Target, a SpoIIAA-like protein from Hymenobacteraceae: MSGQLLYSEWVRKPARAEYREAATIVAELLRGKDIAFWIQDTGKLGRVSEEELEFVIAELLPVAAASSLTRLARISTDETNMEKFRRLAGEAKAELNDSIQVRQFRTYREAVEWIEQRL

Starting binder, an 82-residue minibinder: MSRAERLLRLILRARRYARRVIDRGLYRPRRERIPVRIDGVPPIFYVVRPEPDPDDDDPDDEKNRPYLVIFLIPLPDDDDDQ

Backbone model:
């Protein structure tokens, strides 16, 4: 499989509108580019409400499912955000029945090793 | 060196470059594409910032600073492994 890796990193805590706009920007990239993998560093994302996370998942997941994306590695050290994401993404993926593998990791090395792993 | 180790090093170099661009104020309008040379592989790089308000564009104000960086990194071919 050929394609590109999208690496993204929050470099400060985003405002609510910026968090939502980032979802739009990534959706445009997923539609317009051949992106097979996404590594997302959320270390500076800060606390995200369930409402905002649900909004962003609803915007991104259908686009990602229709794209070339096969694996999303989310890097996080915030247990509360990790649990919110796991639950809400799991619910949305079950509804959509997509094949994207989504995992969360605490380190870059773990994320990269999983992204390079072959089945 | 493994494929995973090479990719990890590339990502960490891209991250350092992005921090330098941001710290030095070398970014431009939102979604600017900036060519980056990292070991001879030029990934596509975006610095995402709020749209500047002409009446409130103080570059030192936190609300006007970038909030997200994105790299699009081509994946190496499997056949290049040693």
């Amino acid at each position: 499989m050929s394609g590109q890796l999208l690496y993204s990193e929050w470099v400060r805590k985003p405002a609510r509108a910026e968090y939502r706009e980032a979802a739009t920007i990534v959706a445009e990239l997923l539609r317009g580019k051949d992106i097979a993998f996404w590594i997302q560093d959320t270390g500076k994302l800060g606390r995200v409400s369930e409402e905002e996370l649900e909004f962003v998942i609803a915007e991104l997941l259908p686009v990602a499912a229709a794209s070339s994306l096969t694996r999303l590695a989310r890097i996080s050290t915030d247990e509360t955000n990790m649990e919110k994401f796991r639950r809400l993404a799991g619910e949305a993926k079950a509804e959509l029945n997509d094949s994207i593998q989504v995992r969360q990791f605490r380190t870059y090395r773990e994320a990269v090793e999983w992204i390079e792993q072959r089945l | 060196m493994s494929r995973a180790e090479r990719l990890l090093r590339l990502i960490l170099r891209a991250r350092r470059y992005a921090r330098r661009v941001i710290d030095r104020g070398l970014y431009r309008p939102r979604r600017e594409r900036i060519p980056v040379r990292i070991d001879g592989v030029p990934p596509i790089f975006y610095v995402v910032r709020p749209e500047p308000d002409p009446d409130d564009d103080d570059p030192d104000d936190e609300k006007n600073r970038p909030y997200l960086v994105i790299f699009l990194i081509p994946l190496p071919d499997d056949d290049d492994d040693q």

The site centres on the target's strand from Gln4 to Trp10. The binder's third strand, residues 67 to 73, pairs with this stretch through backbone hydrogen bonds. On one side, the binder's helix lies against target Tyr108, Val112 and Glu116; on the other, its first two strands meet target Ile25 and Leu29. All structures and outcomes here are computed predictions, plausible but untested by experiment.

## Design 1

With asparagine in place of Arg3, tryptophan in place of Ile22 and valine in place of Pro66, the modelled interface deteriorates from the start. The helix loses its salt bridge to target Glu116 and its packing against target Val11. Either may matter more than loop position 66, which keeps its backbone hydrogen bond.

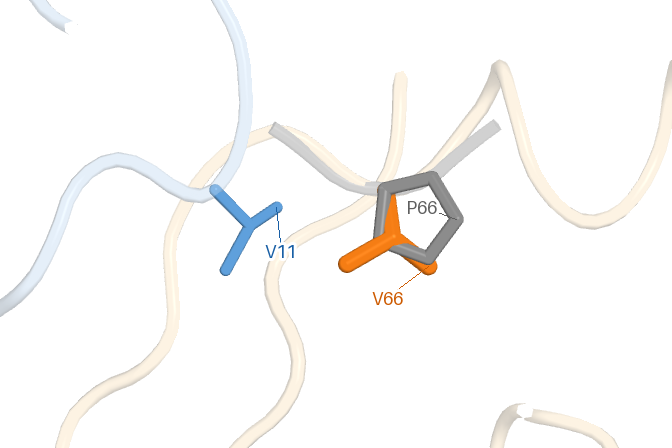
Valine (orange) in place of Pro66 (gray), near target Val11 (blue). Dashes in these pictures mark polar contacts in a single prediction; a bond that most other predictions lack is treated as absent in the text.

## Design 2

Tyrosine in place of Arg3, leucine in place of Arg30 and histidine in place of Arg31 are predicted to be harmless, and the start remains the running best. Salt bridges to target Glu116, Glu21 and Glu28 disappear, suggesting that none is essential, though Tyr3 may compensate by resting against target Glu116.

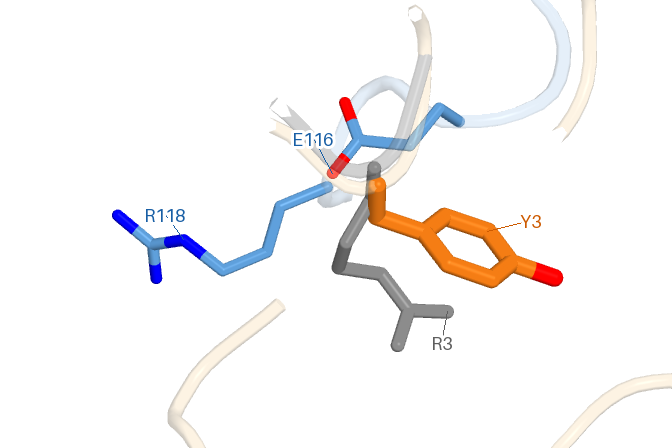
Tyrosine in place of Arg3, near target Glu116 and Arg118.

## Design 3

For glutamine in place of Pro66, tyrosine in place of Leu68 and histidine in place of Leu75, the predicted effect is negative. Tyr68 adds a hydrogen bond to target Ser8. However, loop position 75 gives up its backbone bond to target Gly3 and hydrophobic contact with target Leu5 and Phe37, which may outweigh that gain.

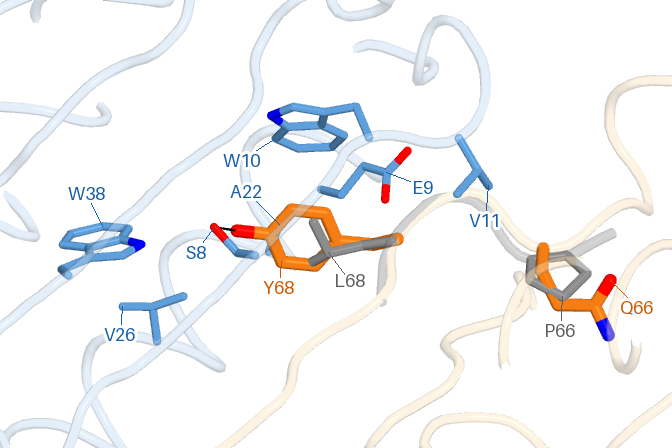
Tyrosine in place of Leu68 and glutamine in place of Pro66, near target Ser8, Trp10 and Val11.

## Design 4

Glutamine in place of Pro50, tryptophan in place of Pro66, asparagine in place of Tyr67 and aspartate in place of Leu72 are expected to make a much weaker binder. Position 66 loses its backbone bond to target Arg12, and position 72 leaves target Leu6. New polar links to target Glu18 and Lys33 apparently cannot compensate.

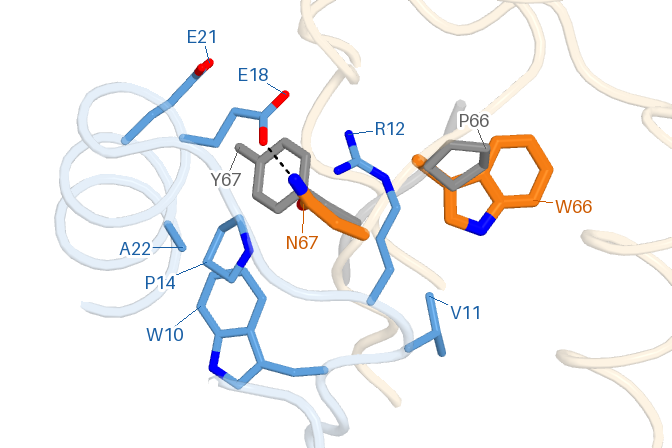
Asparagine in place of Tyr67 and tryptophan in place of Pro66, near target Trp10, Arg12 and Glu18.

## Design 5

With serine in place of Val69, arginine in place of Ile70 and glutamine in place of Leu72, the modelled interface deteriorates sharply. The binder docks differently, and position 69 no longer pairs with target Glu9. The third strand probably needs hydrophobic side chains to hold its alignment.

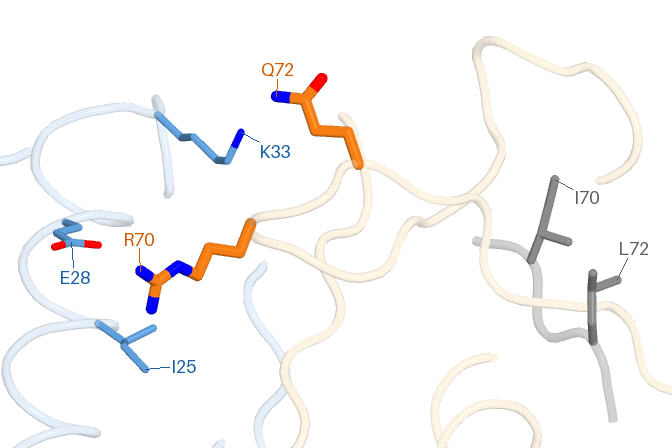
Arginine in place of Ile70 and glutamine in place of Leu72, near target Ile25 and Lys33, with the old binder overlaid on the new pose.

## Design 6

Isoleucine in place of Leu7, phenylalanine in place of Lys63, isoleucine in place of Phe71 and tyrosine in place of Leu72 are predicted to be harmful. Tyr72 reaches more of the target, but helix position 7 loses target Leu5. Position 71 still meets target Tyr7, although losing its aromatic ring may carry a cost.

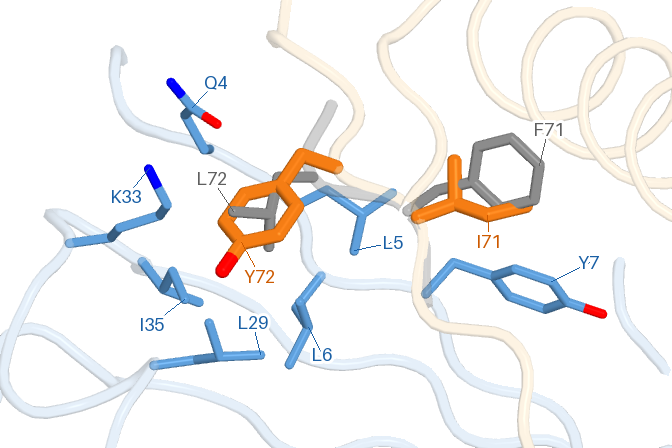
Tyrosine in place of Leu72 and isoleucine in place of Phe71, near target Tyr7, Leu29 and Lys33.

## Design 7

With valine in place of Arg37, alanine in place of Lys63, phenylalanine in place of Tyr67 and isoleucine in place of Leu72, the modelled interface improves, giving a new running best. Phe67 keeps the tyrosine's contacts with target Trp10, Arg12 and Glu18, while Ile72 trades target Leu6 for Gln4 and Leu29. These strand replacements seem the likelier contributors, since loop positions 37 and 63 make little or no contact.

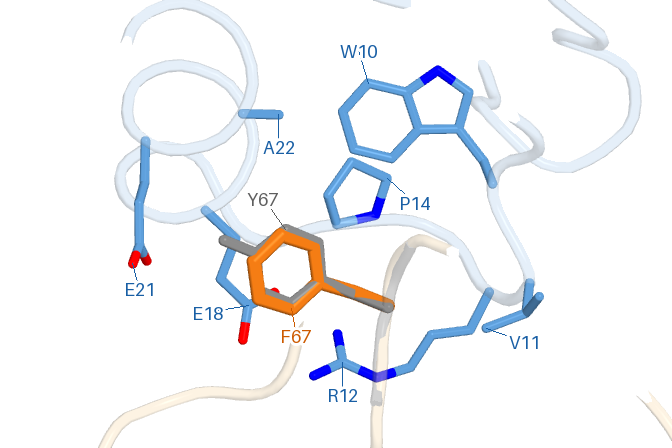
Phenylalanine in place of Tyr67, near target Trp10, Arg12 and Glu18.

## Design 8

Alanine in place of Arg3, asparagine in place of Arg65 and valine in place of Pro74 have a negative predicted effect. Contacts at positions 65 and 74 are unchanged, so suspicion falls on Ala3, which forms no salt bridge and only grazes target Glu116.

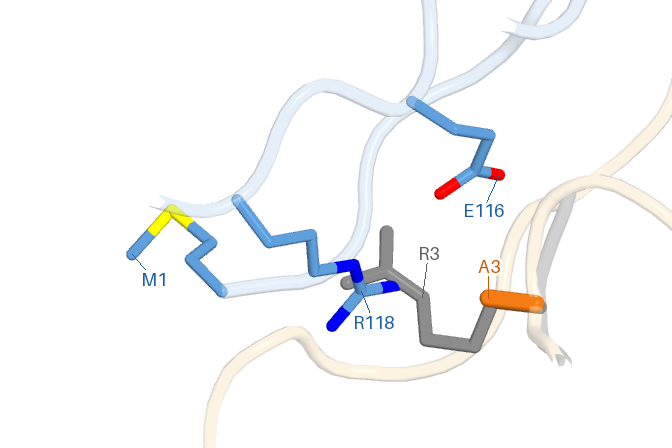
Alanine in place of Arg3, near target Glu116 and Arg118.

## Design 9

Phenylalanine in place of Arg31, tyrosine in place of Phe71 and glutamine in place of Asp78 have a neutral predicted effect and are not kept. Strand positions 31 and 71 still lie against target Ile25 and Tyr7 respectively, so the added hydroxyl at 71 appears tolerated.

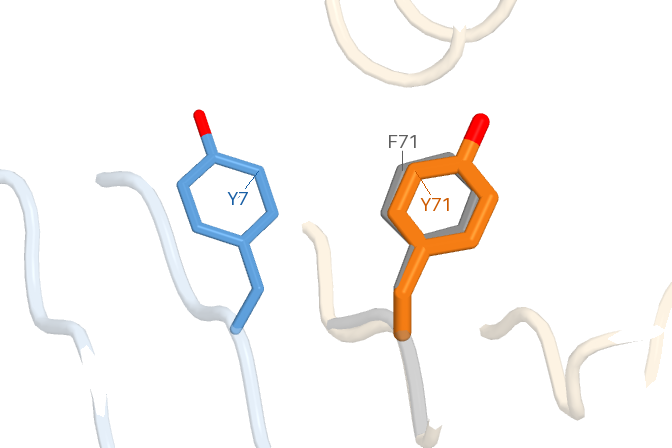
Tyrosine in place of Phe71, near target Tyr7.

## Design 10

With tyrosine in place of Phe67, leucine in place of Ile72 and valine in place of Ile73, this design is expected to be a weaker binder. Tyr67 gains a hydrogen bond to target Glu21, but position 72 swaps target Gln4 and Leu29 for Leu6 and Ile35. Val73 stays paired with target Leu5, which points toward the two reversions.

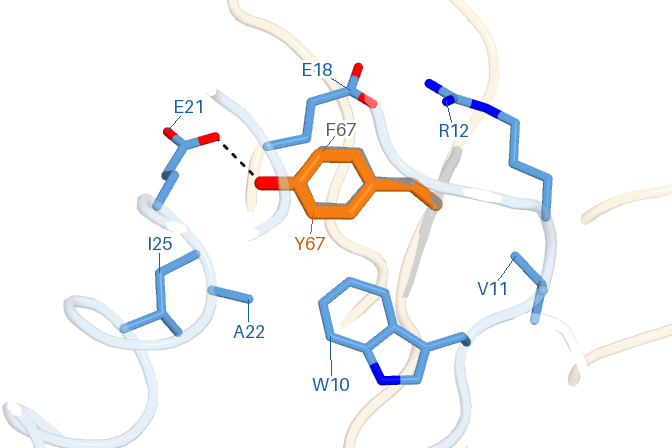
Tyrosine in place of Phe67, near target Trp10 and Glu21.

## Design 11

Lysine in place of Arg3, tyrosine in place of Leu68 and valine in place of Phe71 are predicted to be harmful. Despite its charge, Lys3 fails to keep the bridge to target Glu116, and binder Arg15 loses its bridge to target Glu9. Tyr68 again adds contacts without rescuing the design, while Val71 probably offers target Tyr7 less surface.

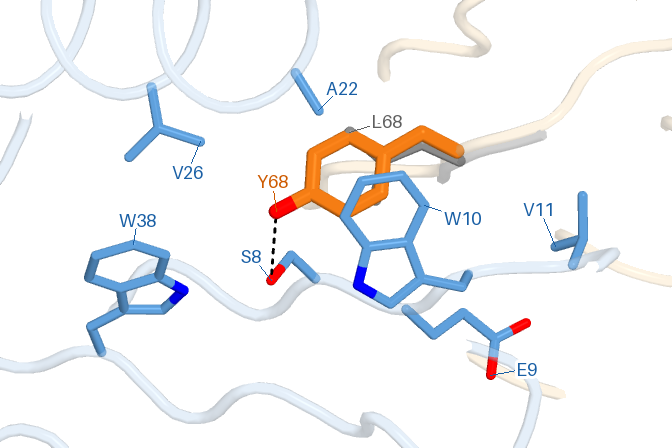
Tyrosine in place of Leu68, near target Ser8, Trp10 and Val26.

## Design 12

With valine in place of Leu7, tyrosine in place of Ile11 and glutamine in place of Arg15, all in the helix, the predicted effect is strongly negative. Positions 7 and 11 both lose target Leu5. Gln15 leaves target Tyr108 and holds target Glu9 by a hydrogen bond instead of a salt bridge. The helix face seems to need both hydrophobic fit and charge.

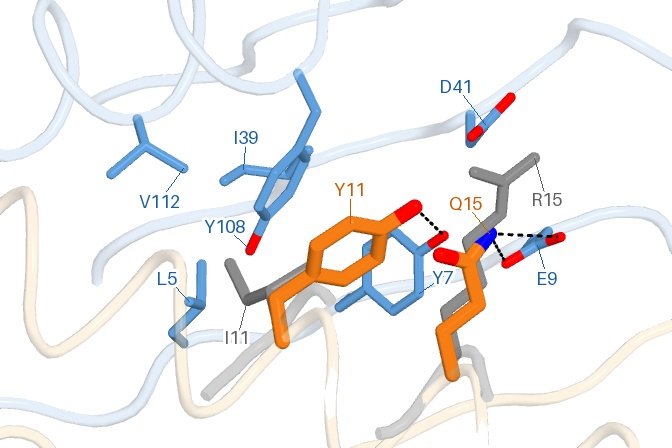
Tyrosine in place of Ile11 and glutamine in place of Arg15, near target Leu5, Tyr7, Glu9 and Tyr108.

## Design 13

Isoleucine in place of Tyr46, methionine in place of Ile72 and tryptophan in place of Asp78 are predicted to be harmless, but are not carried forward. Met72 retains target Leu29 and Lys33, and second-strand Ile46 settles against that same leucine. This patch appears to accept varied hydrophobic shapes.

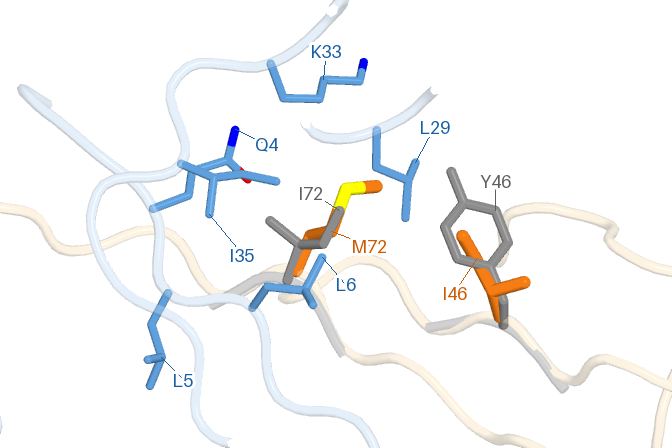
Methionine in place of Ile72 and isoleucine in place of Tyr46, near target Leu29 and Lys33.

## Design 14

Given threonine in place of Ile11, asparagine in place of Glu62 and tyrosine in place of Gln82, the modelled interface deteriorates greatly. The two loop positions had only marginal contact. The likelier cause is Thr11, which loses target Leu5 and brings a smaller, polar side chain against target Tyr7 and Tyr108.

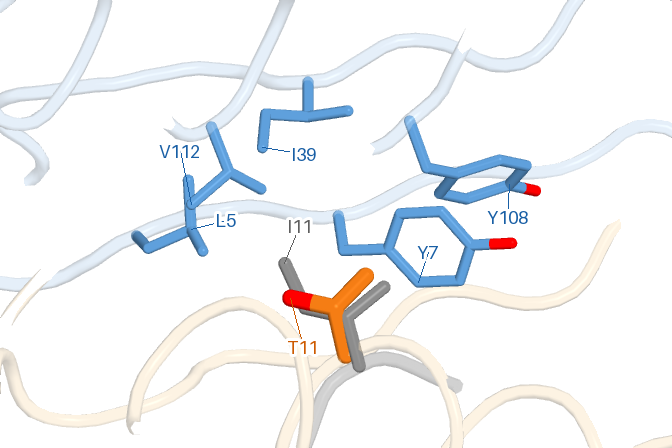
Threonine in place of Ile11, near target Leu5, Tyr7 and Tyr108.

## Design 15

Arginine in place of Ile34, tyrosine in place of Phe67 and leucine in place of Ile72 are expected to give a weaker binder. First-strand position 34 has no lasting target contact either way. As in design 10, Tyr67 bonds to target Glu21 and Leu72 loses target Gln4 and Leu29. This supports the Phe67 and Ile72 pair without separating their roles.

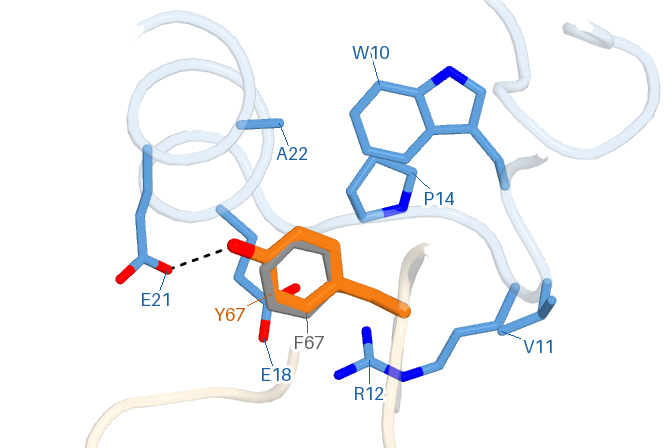
Tyrosine in place of Phe67, near target Arg12, Glu18 and Glu21.

## Design 16

Valine in place of Leu8, tyrosine in place of Arg15, arginine in place of Phe67 and alanine in place of Leu75 are predicted to be very harmful. The binder cannot be placed reliably, so its new contacts are unknown. Disturbing the helix at target Tyr108, the strand at target Trp10 and the loop at target Phe37 together probably removes too much support.

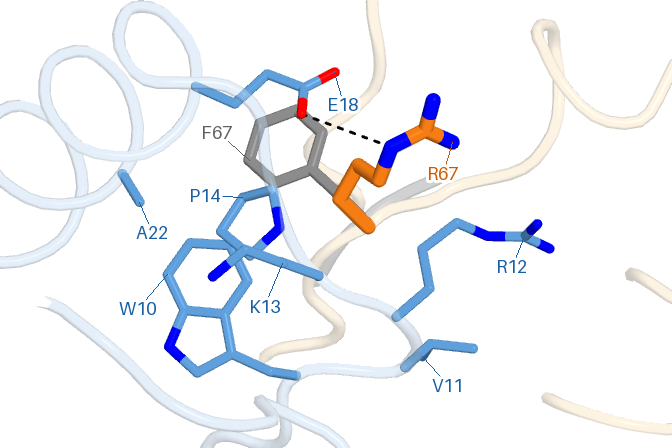
Arginine in place of Phe67, with target Trp10, Arg12 and Glu18.

## Design 17

Tyrosine in place of Arg19, glycine in place of Pro29 and proline in place of Asp77 are predicted to be helpful, and all join the running best. Where Arg19 had no stable contact in design 7, Tyr19 lies against target Glu9 and Val11 and hydrogen-bonds to target Glu9 and Lys44. This longer helix footprint plausibly explains the gain, as neither loop replacement makes new contacts of its own.

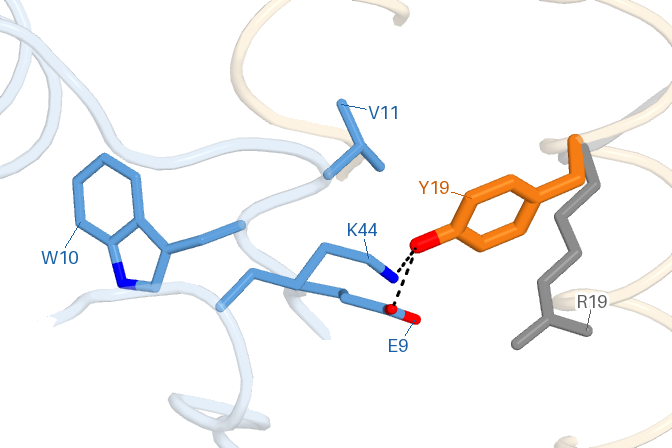
Tyrosine in place of Arg19, near target Glu9, Val11 and Lys44.

## Design 18

With phenylalanine in place of both Ile44 and Tyr46, and isoleucine in place of Leu68, the modelled interface deteriorates. Second-strand position 44 loses target Lys33, while Ile68 keeps target Trp10 and Ala22. The cost may be partly indirect, since binder Ile11 slips from target Leu5 and binder Ile72 shifts from target Leu29 to Leu6.

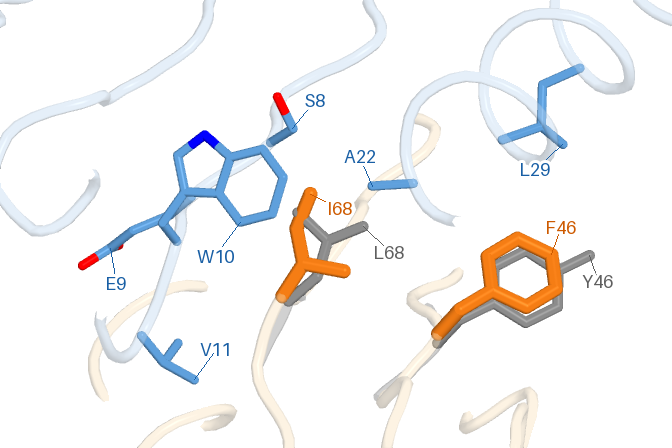
Isoleucine in place of Leu68 and phenylalanine in place of Tyr46, near target Trp10, Ala22 and Leu29.

## Design 19

For glutamate in place of Tyr46, threonine in place of Val47 and glycine in place of Arg65, the predicted effect is positive, and all three are kept. The contacts do not explain why: neither new second-strand residue engages the target, and Gly65 keeps the existing backbone bond to target Arg12. Removing a positive charge near that arginine might help.

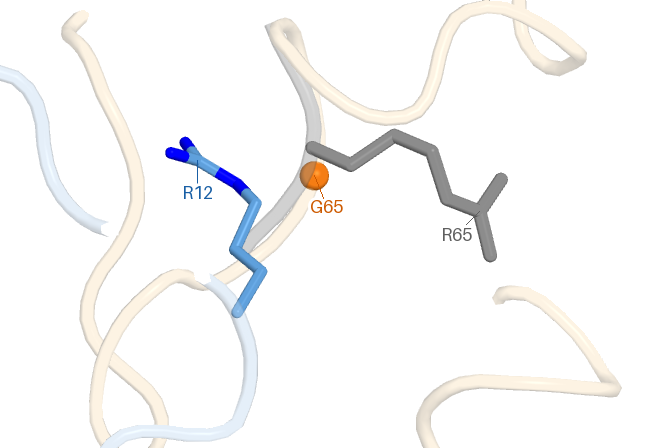
Glycine in place of Arg65, near target Arg12.

## The resulting binder

Design 19 is the overall best and is expected to be a much stronger binder than the start. It combines the replacements of designs 7, 17 and 19.

Final sequence: MSRAERLLRLILRARRYAYRVIDRGLYRGRRERIPVVIDGVPPIFETVRPEPDPDDDDPDDEANGPFLVIFIIPLPPDDDDQ

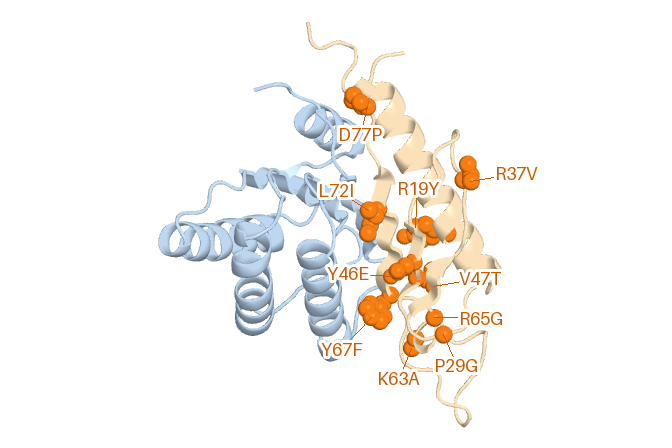
The final complex, with the target pale blue, the binder pale orange and side chains that differ from the start as orange spheres.

## What the target wants

The predictions favor a hydrophobic binder strand whose positions 67, 69, 71 and 73 pair with the backbone of target Val11, Glu9, Tyr7 and Leu5. They prefer Phe67 together with Ile72 or Met72, leucine at 68, aliphatic residues at 69, 70 and 73, and an aromatic ring at 71. Just beyond, Leu75 covers target Leu5 and Phe37.

On the binder's helix, they favor Leu7, Leu8 and Ile11 against the patch around target Leu5, Tyr108 and Val112, with Arg15 and Tyr19 engaging target Glu9. Position 3 does best when it reaches target Glu116, as arginine and tyrosine do. Binder positions 30, 31 and 78 appear more forgiving.

Because replacements always come in groups, each single-position preference is an inference. With that caution, the predictions argue against polar residues at 11 or along the pairing strand, against shrinking the helix's hydrophobic side chains, and against trading hydrophobic fit for an extra hydrogen bond.